Q: A loop tyrosine sits in this site on the activator of osmoprotectant transporter ProP, from Enterobacterales.

The target is: MTLDKNQRAMMLRESWPLLFTQEPLKPMKTGIMQDLITDAEKRKIDFPGLEIGKALKRYTRTIPYQLALASDSQRYDIHGQPDGVVTEEQRQMALTWLKNNPNYPQDAEKSDVAKKAR

The starting nanobody is: QVQLQESGGGLVQPGGSLRLSCAASGFTVSLYKMSWVRQAPGKGLEVVSDINPLKGNTYYADSVRGRFTISRDNAKNTLYLQMNSLKPEDTAVYYCAKRNYGLDGIQSYYRGPGTQVTVSS

The two are predicted to dock like this:
Amino acid sequence: MTLDKNQRAMMLRESWPLLFTQEPLKPMKTGIMQDLITDAEKRKIDFPGLEIGKALKRYTRTIPYQLALASDSQRYDIHGQPDGVVTEEQRQMALTWLKNNPNYPQDAEKSDVAKKAR
Amino acid sequence: QVQLQESGGGLVQPGGSLRLSCAASGFTVSLYKMSWVRQAPGKGLEVVSDINPLKGNTYYADSVRGRFTISRDNAKNTLYLQMNSLKPEDTAVYYCAKRNYGLDGIQSYYRGPGTQVTVSS
């Protein structure tokens, strides 16, 4: 089965809401990929491992996820419960990723604050 | 849950000073672009000042440059606006705003309920 990027993102949020629908985002535990695959098979969710992998790659390569790594010391399992830690080295890697992202608040959109508040 | 709460507004005479505070919770202030925005009676929203994440580079509107100073205290997770040499035209509701980064790449702002500043004899 082949899904587009929006369908994959929606299936993550629908299948594991306690992990993927929180604000700010929750850093994922080590080994989360296998846990998601195993859980999808157990629950008979039609979400192949290849498609789960694509969804996670897109999810983690975002400013919000990297901000979560930079600000939170906890990692979380598929049920949104604490499972592991973000190490200081991993926090610094996230900060470096953010500093090198051209869309991470280097831009001055001062006129847009008035129109996009809330 | 993200929350912003402004305080420190009030009635002050021209030439006076006020310090606005914005207590933030649910996110780390130093990791987000933060702004002070104001709305004078019968007017639209005006960006007063910004502070960028991390290094903290600042911006000021021409109307306040040299009189207002934006700052933050990362330990208290709080944003400030020091307002000196206040003028009647500074009368407005002042809002603290946080930039939001969407998973879809769309950026927006979240603002608090605001605090009233009135500069009058």
């Amino acid at each position: 089965m082949t899904l587009d990027k929006n369908q994959r993102a929606m299936m993550l949020r629908e299948s594991w809401p306690l992990l993927f629908t929180q604000e700010p985002l929750k850093p994922m535990k080590t080994g989360i990929m296998q846990d998601l695959i195993t859980d999808a098979e157990k629950r008979k969710i039609d979400f192949p491992g290849l498609e789960i992998g694509k969804a996670l790659k897109r999810y983690t390569r975002t400013i919000p996820y990297q901000l979560a790594l930079a600000s939170d010391s906890q990692r979380y399992d598929i049920h949104g419960q604490p499972d592991g830690v973000v190490t200081e080295e991993q926090r610094q890697m996230a900060l470096t990723w953010l500093k090198n992202n051209p869309n991470y608040p280097q831009d001055a959109e001062k006129s847009d604050v008035a129109k996009k508040a809330r | 849950q993200v929350q912003l709460q402004e305080s420190g507004g009030g009635l002050v005479q021209p030439g006076g000073s006020l310090r606005l505070s914005c207590a933030a919770s649910g996110f780390t202030v130093s990791l987000y672009k933060m702004s002070w925005v104001r709305q004078a009676p019968g007017k639209g929203l005006e960006v007063v000042s910004d502070i960028n994440p991390l290094k903290g580079n600042t911006y000021y509107a021409d109307s306040v440059r040299g009189r207002f100073t934006i700052s933050r205290d990362n330990a208290k997770n709080t944003l400030y606006l020091q307002m000196n040499s206040l003028k009647p035209e500074d009368t407005a509701v002042y809002y603290c705003a946080k930039r939001n980064y969407g998973l879809d790449g769309i950026q927006s702002y979240y603002r608090g309920p605001g605090t009233q500043v009135t500069v009058s004899s």

How does it meet that tyrosine?

A: With each chain numbered sequentially, target Tyr104 contacts binder Leu31, Pro53, Leu54 and Tyr101. All structures and binding outcomes here are computational estimates, not measurements.

Q: Taking the start as the reference, what does tryptophan in place of Leu54 in CDR2 do?

A: Predicted affinity decreases sharply. Leucine rests against target Lys99 and Tyr104, whereas the variant has no reliable pose. The indole may be too bulky there.

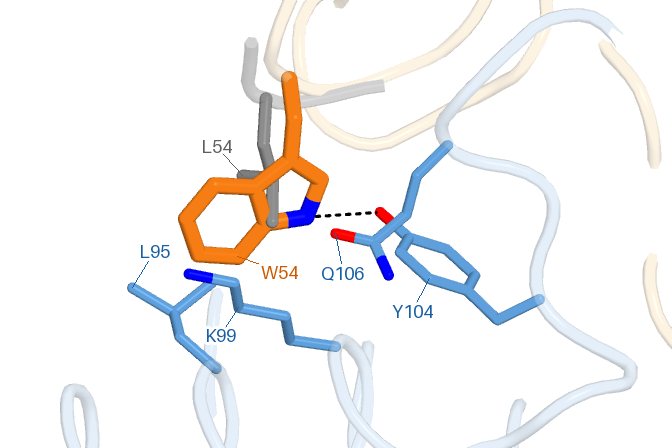
Tryptophan (orange) in place of Leu54 (gray), with target residues including Lys99 and Tyr104 in blue. In every panel, a dashed line is a polar contact in that particular model; a bond that most other predictions lack is treated as absent in the text.

Q: And lysine in place of Tyr59 in CDR2, with tryptophan in place of Leu103 in CDR3?

A: The variant ranks far lower and cannot be placed confidently. Binder Tyr59 has no stable contact, but Leu103 lies against target Tyr59, Thr62 and Pro64. Crowding there is plausible, though neither substitution is isolated.

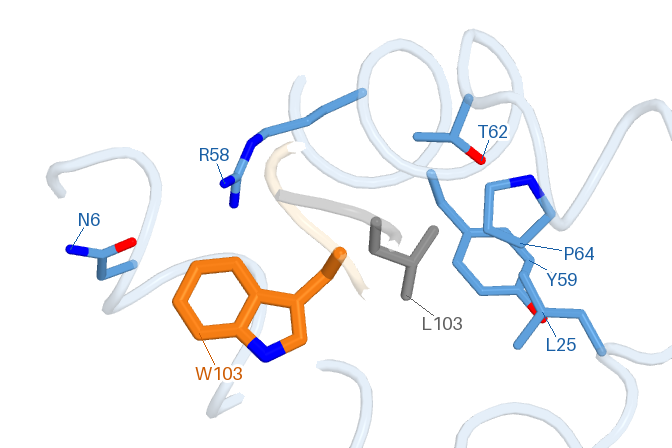
Tryptophan in place of Leu103, with target Tyr59, Thr62 and Pro64.

Q: What about aspartate in place of binder Tyr59, with valine in place of Gly102 in CDR3?

A: The modelled interaction gets weaker. Asp59 hydrogen-bonds to target Ser111, and valine, like glycine, only grazes target Pro64. The pose shifts, however, separating binder Tyr101 from Pro64 and bringing binder Asp50 near target Asp112, where like charges may repel.

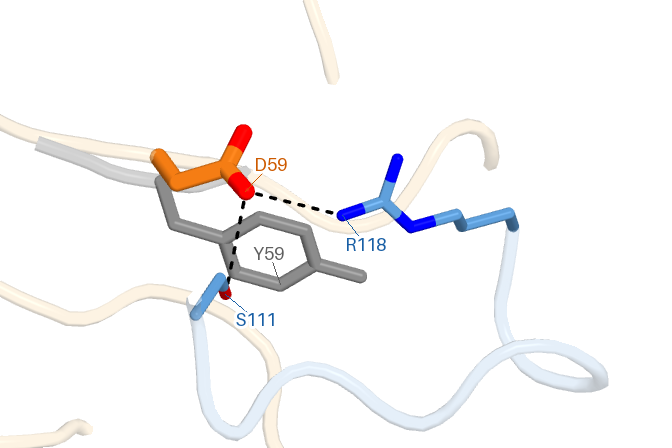
Aspartate in place of Tyr59 near target Ser111 and Arg118, with the old binder overlaid on the new pose.

Q: Phenylalanine in place of Pro53 in CDR2, and leucine in place of Gln107 in CDR3?

A: The predicted effect is strongly negative, with no dependable pose. In the reference, proline meets target Tyr104 and Pro105, and glutamine hydrogen-bonds to the backbone of target Asn103. Disturbing either could contribute.

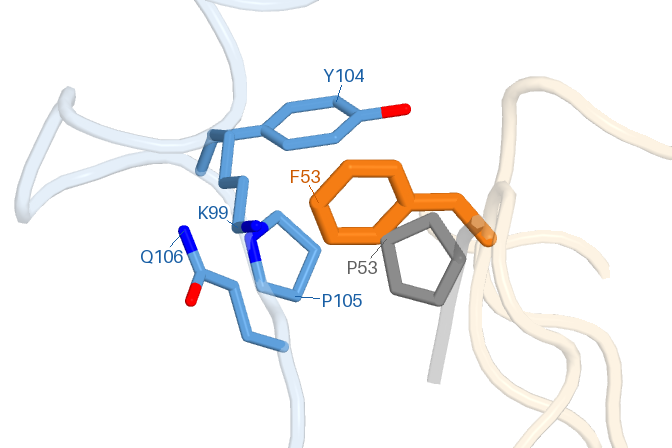
Phenylalanine in place of Pro53, with target Tyr104 and Pro105.

Q: Across the CDRs, how about leucine in place of Gly26, threonine in place of Asn52 and serine in place of Gly102?

A: This variant ranks higher and becomes the reference. Asn52 only brushes target Pro105, while Thr52 packs against target Gln106 and Asp107. Positions 26 and 102 contact little, and binder Gln107 loses its hydrogen bond. The new packing may help, but the gain belongs to the combination.

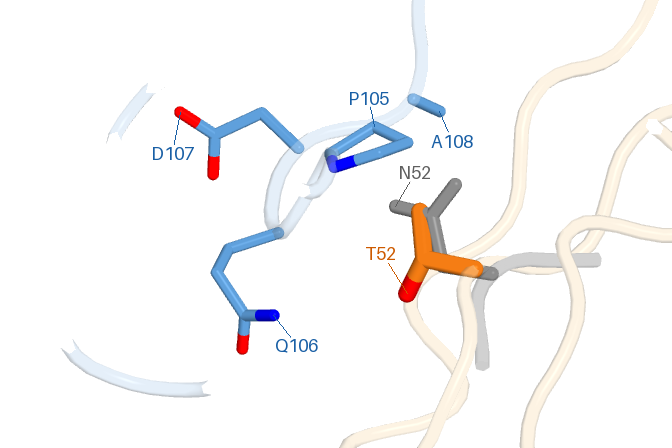
Threonine in place of Asn52, with target Pro105, Gln106 and Asp107.

Q: Alanine in place of Leu54, with arginine in place of Ser102 and aspartate in place of Ser108 in CDR3?

A: It is expected to be a weaker binder. Alanine gives up leucine's packing with target Leu95, Lys99 and Tyr104. Asp108 forms a salt bridge with target Arg118, but Arg102 puts a positive charge beside that same residue.

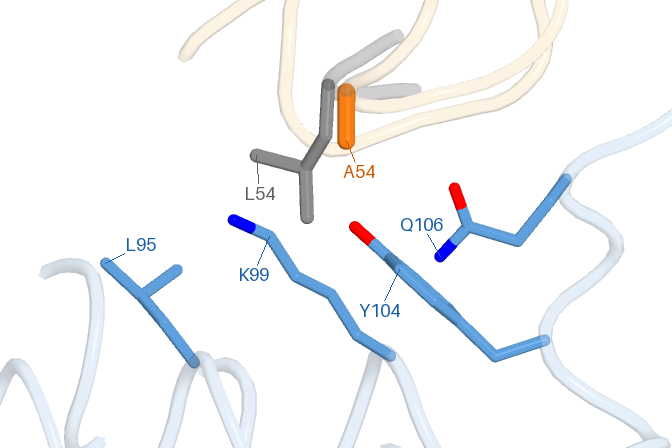
Alanine in place of Leu54, with target Leu95, Lys99 and Tyr104.

Q: What happens with aspartate in place of Leu54 and tryptophan in place of Tyr101 in CDR3?

A: Predicted affinity decreases greatly, and the pose is uncertain. Both original residues touch target Tyr104, and Tyr101 also covers target Ile63, Pro64 and Leu67. Added charge or bulk may fit this largely nonpolar surface poorly.

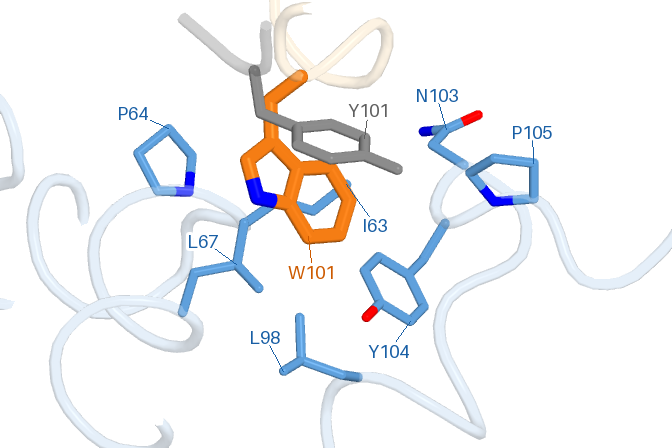
Tryptophan in place of Tyr101, overlaid on the reference pose with target Ile63, Pro64, Leu67 and Tyr104.

Q: And glutamate in place of Leu54, with leucine in place of Tyr110 in CDR3?

A: That ranks much lower, without a trustworthy pose. Tyr110 merely skims target Arg118. Losing Leu54's nonpolar packing would fit the other results at that position, though the pair is not separated.

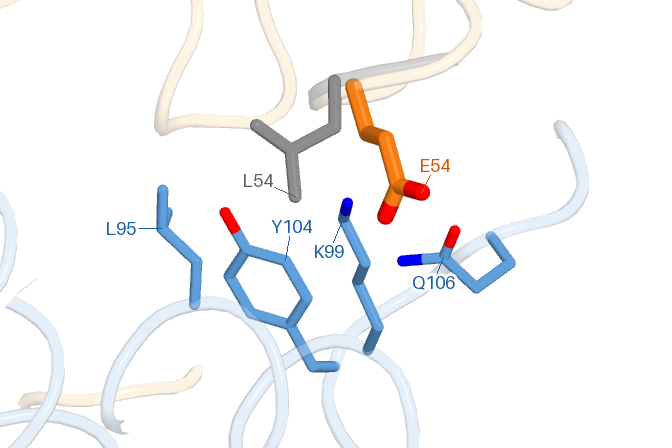
Glutamate in place of Leu54, overlaid on the reference pose with target Leu95, Lys99 and Tyr104.

Q: Within CDR3, lysine in place of Arg99 and valine in place of Gln107?

A: The predicted effect is positive, and both are carried forward. Neither new residue contacts the target steadily, so the benefit may be indirect. In CDR2, Lys55 gains a salt bridge to target Asp107, and Asn57 gains packing and a hydrogen bond with the same aspartate.

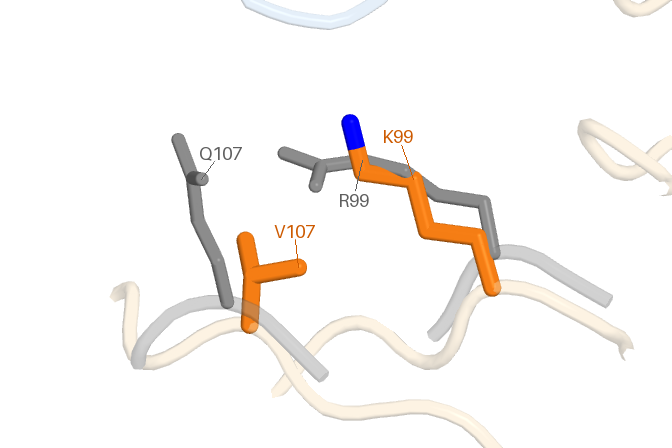
Valine in place of Gln107 and lysine in place of Arg99, with no target residue near enough to draw.

Q: Arginine in place of Tyr32 in CDR1, with aspartate in place of Tyr101 and arginine in place of Tyr109 in CDR3?

A: The modelled interaction gets much weaker. Arg32 still meets target Leu67, and binder Arg109 and Lys33 gain salt bridges to target Asp112. Asp101, though, no longer reaches target Leu67 or Tyr104, suggesting that the charge pairs cannot make up for lost aromatic packing.

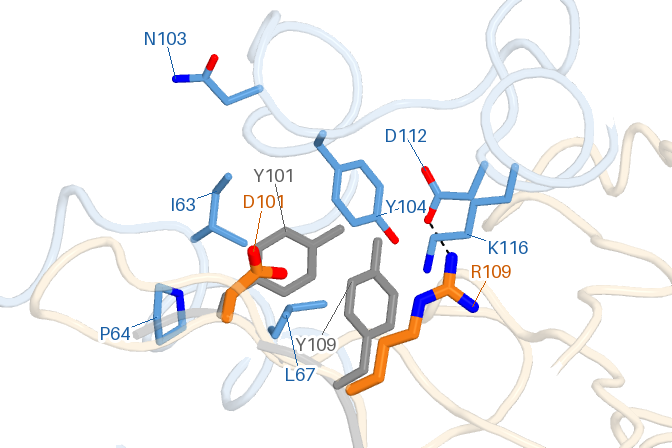
Aspartate in place of Tyr101 and arginine in place of Tyr109, with target Ile63, Leu67, Tyr104 and Asp112.

Q: How does valine fare in place of both Leu31 in CDR1 and Pro53 in CDR2?

A: The variant ranks far lower. Val31 keeps the backbone hydrogen bond to target Tyr104 but trades target Ala70 and Ser71 for Leu67. Val53 adds contact with target Gln106, yet neighbouring Leu54 loses target Leu95 and Tyr104. Proline's rigidity may help position that leucine.

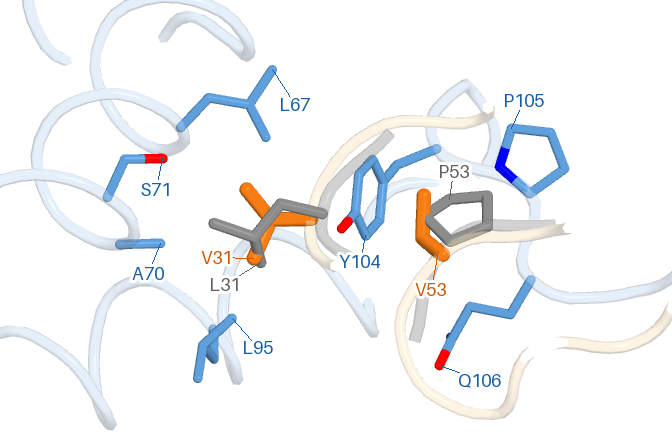
Valines in place of Leu31 and Pro53, with target Leu67, Ala70, Ser71 and Tyr104.

Q: Glutamine in place of Asp50 in CDR2, alone?

A: Predicted affinity decreases. Aspartate has no consistent partner, and glutamine only brushes the target between Ala108 and Val113. The contacts do not explain the drop.

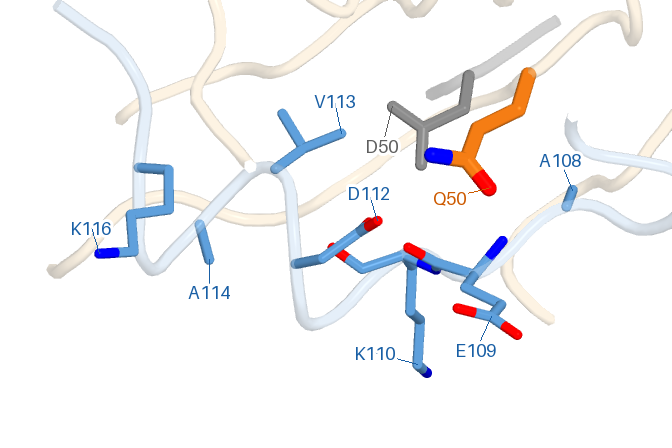
Glutamine in place of Asp50, with target Ala108, Asp112 and Val113.

Q: Then threonine in place of Asp50, with alanine in place of Ser102?

A: The predicted effect is negative. Thr50 scarcely reaches target Ser111, and position 102 still grazes target Pro64. Binder Tyr59 and Tyr109 gain contacts, but Asn57 lets go of target Asp107, which may matter more.

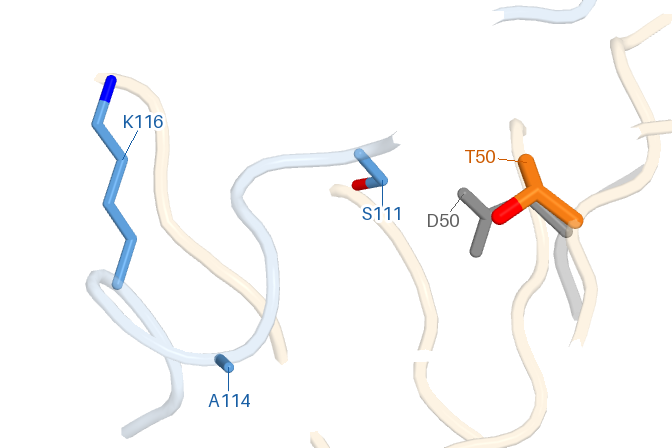
Threonine in place of Asp50, with target Ser111, Ala114 and Lys116.

Q: And lysine in place of both Leu31 and Asp50?

A: This is expected to be a much weaker binder, and no convincing pose emerges. Leu31 sits against target Ala70 and Ser71, where a long, charged side chain may fit badly, but Lys50 could also be responsible.

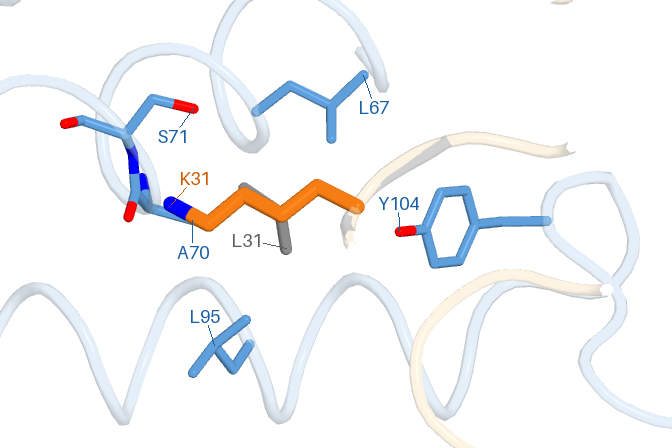
Lysine in place of Leu31, overlaid on the reference pose with target Ala70, Ser71 and Tyr104.

Q: What does isoleucine in place of Tyr101 do?

A: It ranks lower. Isoleucine keeps target Ile63 but misses Pro64, Leu67 and Tyr104, and CDR2 loses its salt bridge and hydrogen bond to target Asp107. Being hydrophobic seems insufficient without the ring's reach.

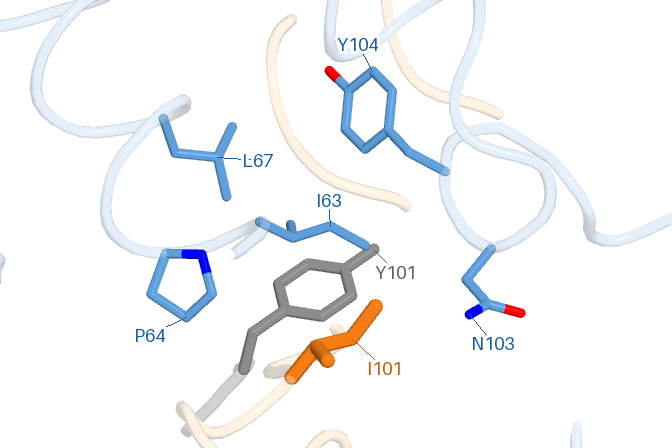
Isoleucine in place of Tyr101, with target Ile63, Pro64, Leu67 and Tyr104.

Q: And serine in place of Asn57 in CDR2?

A: The modelled interaction gets stronger, and the substitution is kept. Asparagine hydrogen-bonds to target Asp107 and the Gln106 backbone. Serine packs against target Asp107 and Ala108 and bonds to the Ala108 backbone. Its smaller size may let the target loop settle closer, since binder Lys33 gains a salt bridge to target Asp112 and binder Tyr59 meets target Ser111.

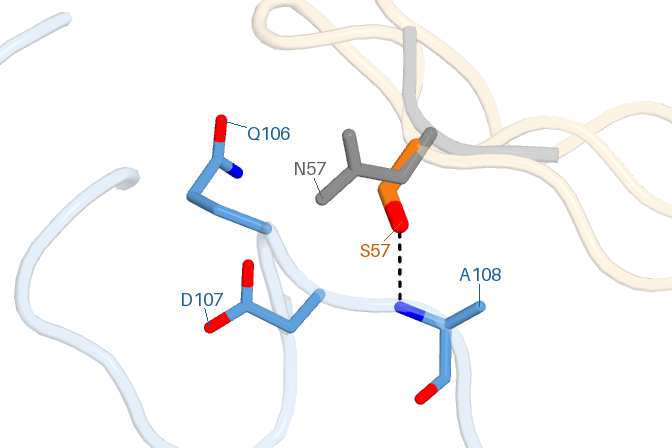
Serine in place of Asn57, with target Gln106, Asp107 and Ala108.

Q: Which design ranks highest overall?

A: That one, carrying Leu26, Thr52, Ser57, Lys99, Ser102 and Val107. It ranks far above the start, with a confidently predicted interface.

Its sequence is: QVQLQESGGGLVQPGGSLRLSCAASLFTVSLYKMSWVRQAPGKGLEVVSDITPLKGSTYYADSVRGRFTISRDNAKNTLYLQMNSLKPEDTAVYYCAKKNYSLDGIVSYYRGPGTQVTVSS

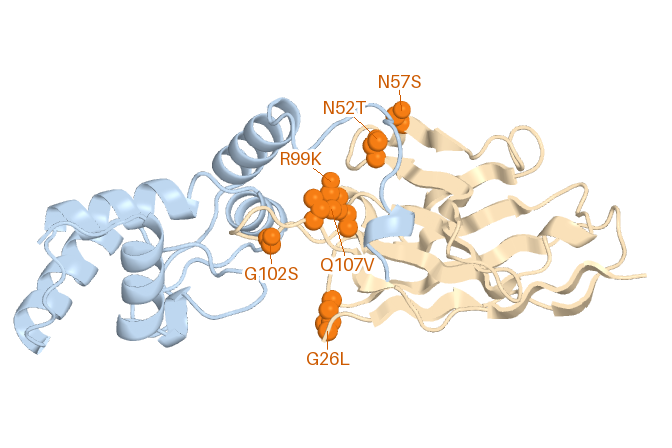
The final complex, with the target pale blue, the binder pale orange and side chains differing from the start as orange spheres.

Q: So what does this target want from a binder?

A: The predictions favor closely fitted nonpolar packing around target Tyr104 and the nearby helices: leucines at binder positions 31, 54 and 103, proline at 53 and tyrosine at 101. Single substitutions support Leu54 and Tyr101 most directly.

Along the target loop from Gln106 to Asp112, they favor small hydroxyl side chains at binder positions 52 and 57, with Lys55 and Lys33 pairing with the target's aspartates. Binder Asp50, which hydrogen-bonds to target Ser111 in the final model, is best retained. Binder Tyr109 and framework Val37 and Val47 extend the interface over target Val113.

They disfavor enlarging, shrinking or charging Leu54, replacing Tyr101, and gaining salt bridges at the expense of that central packing.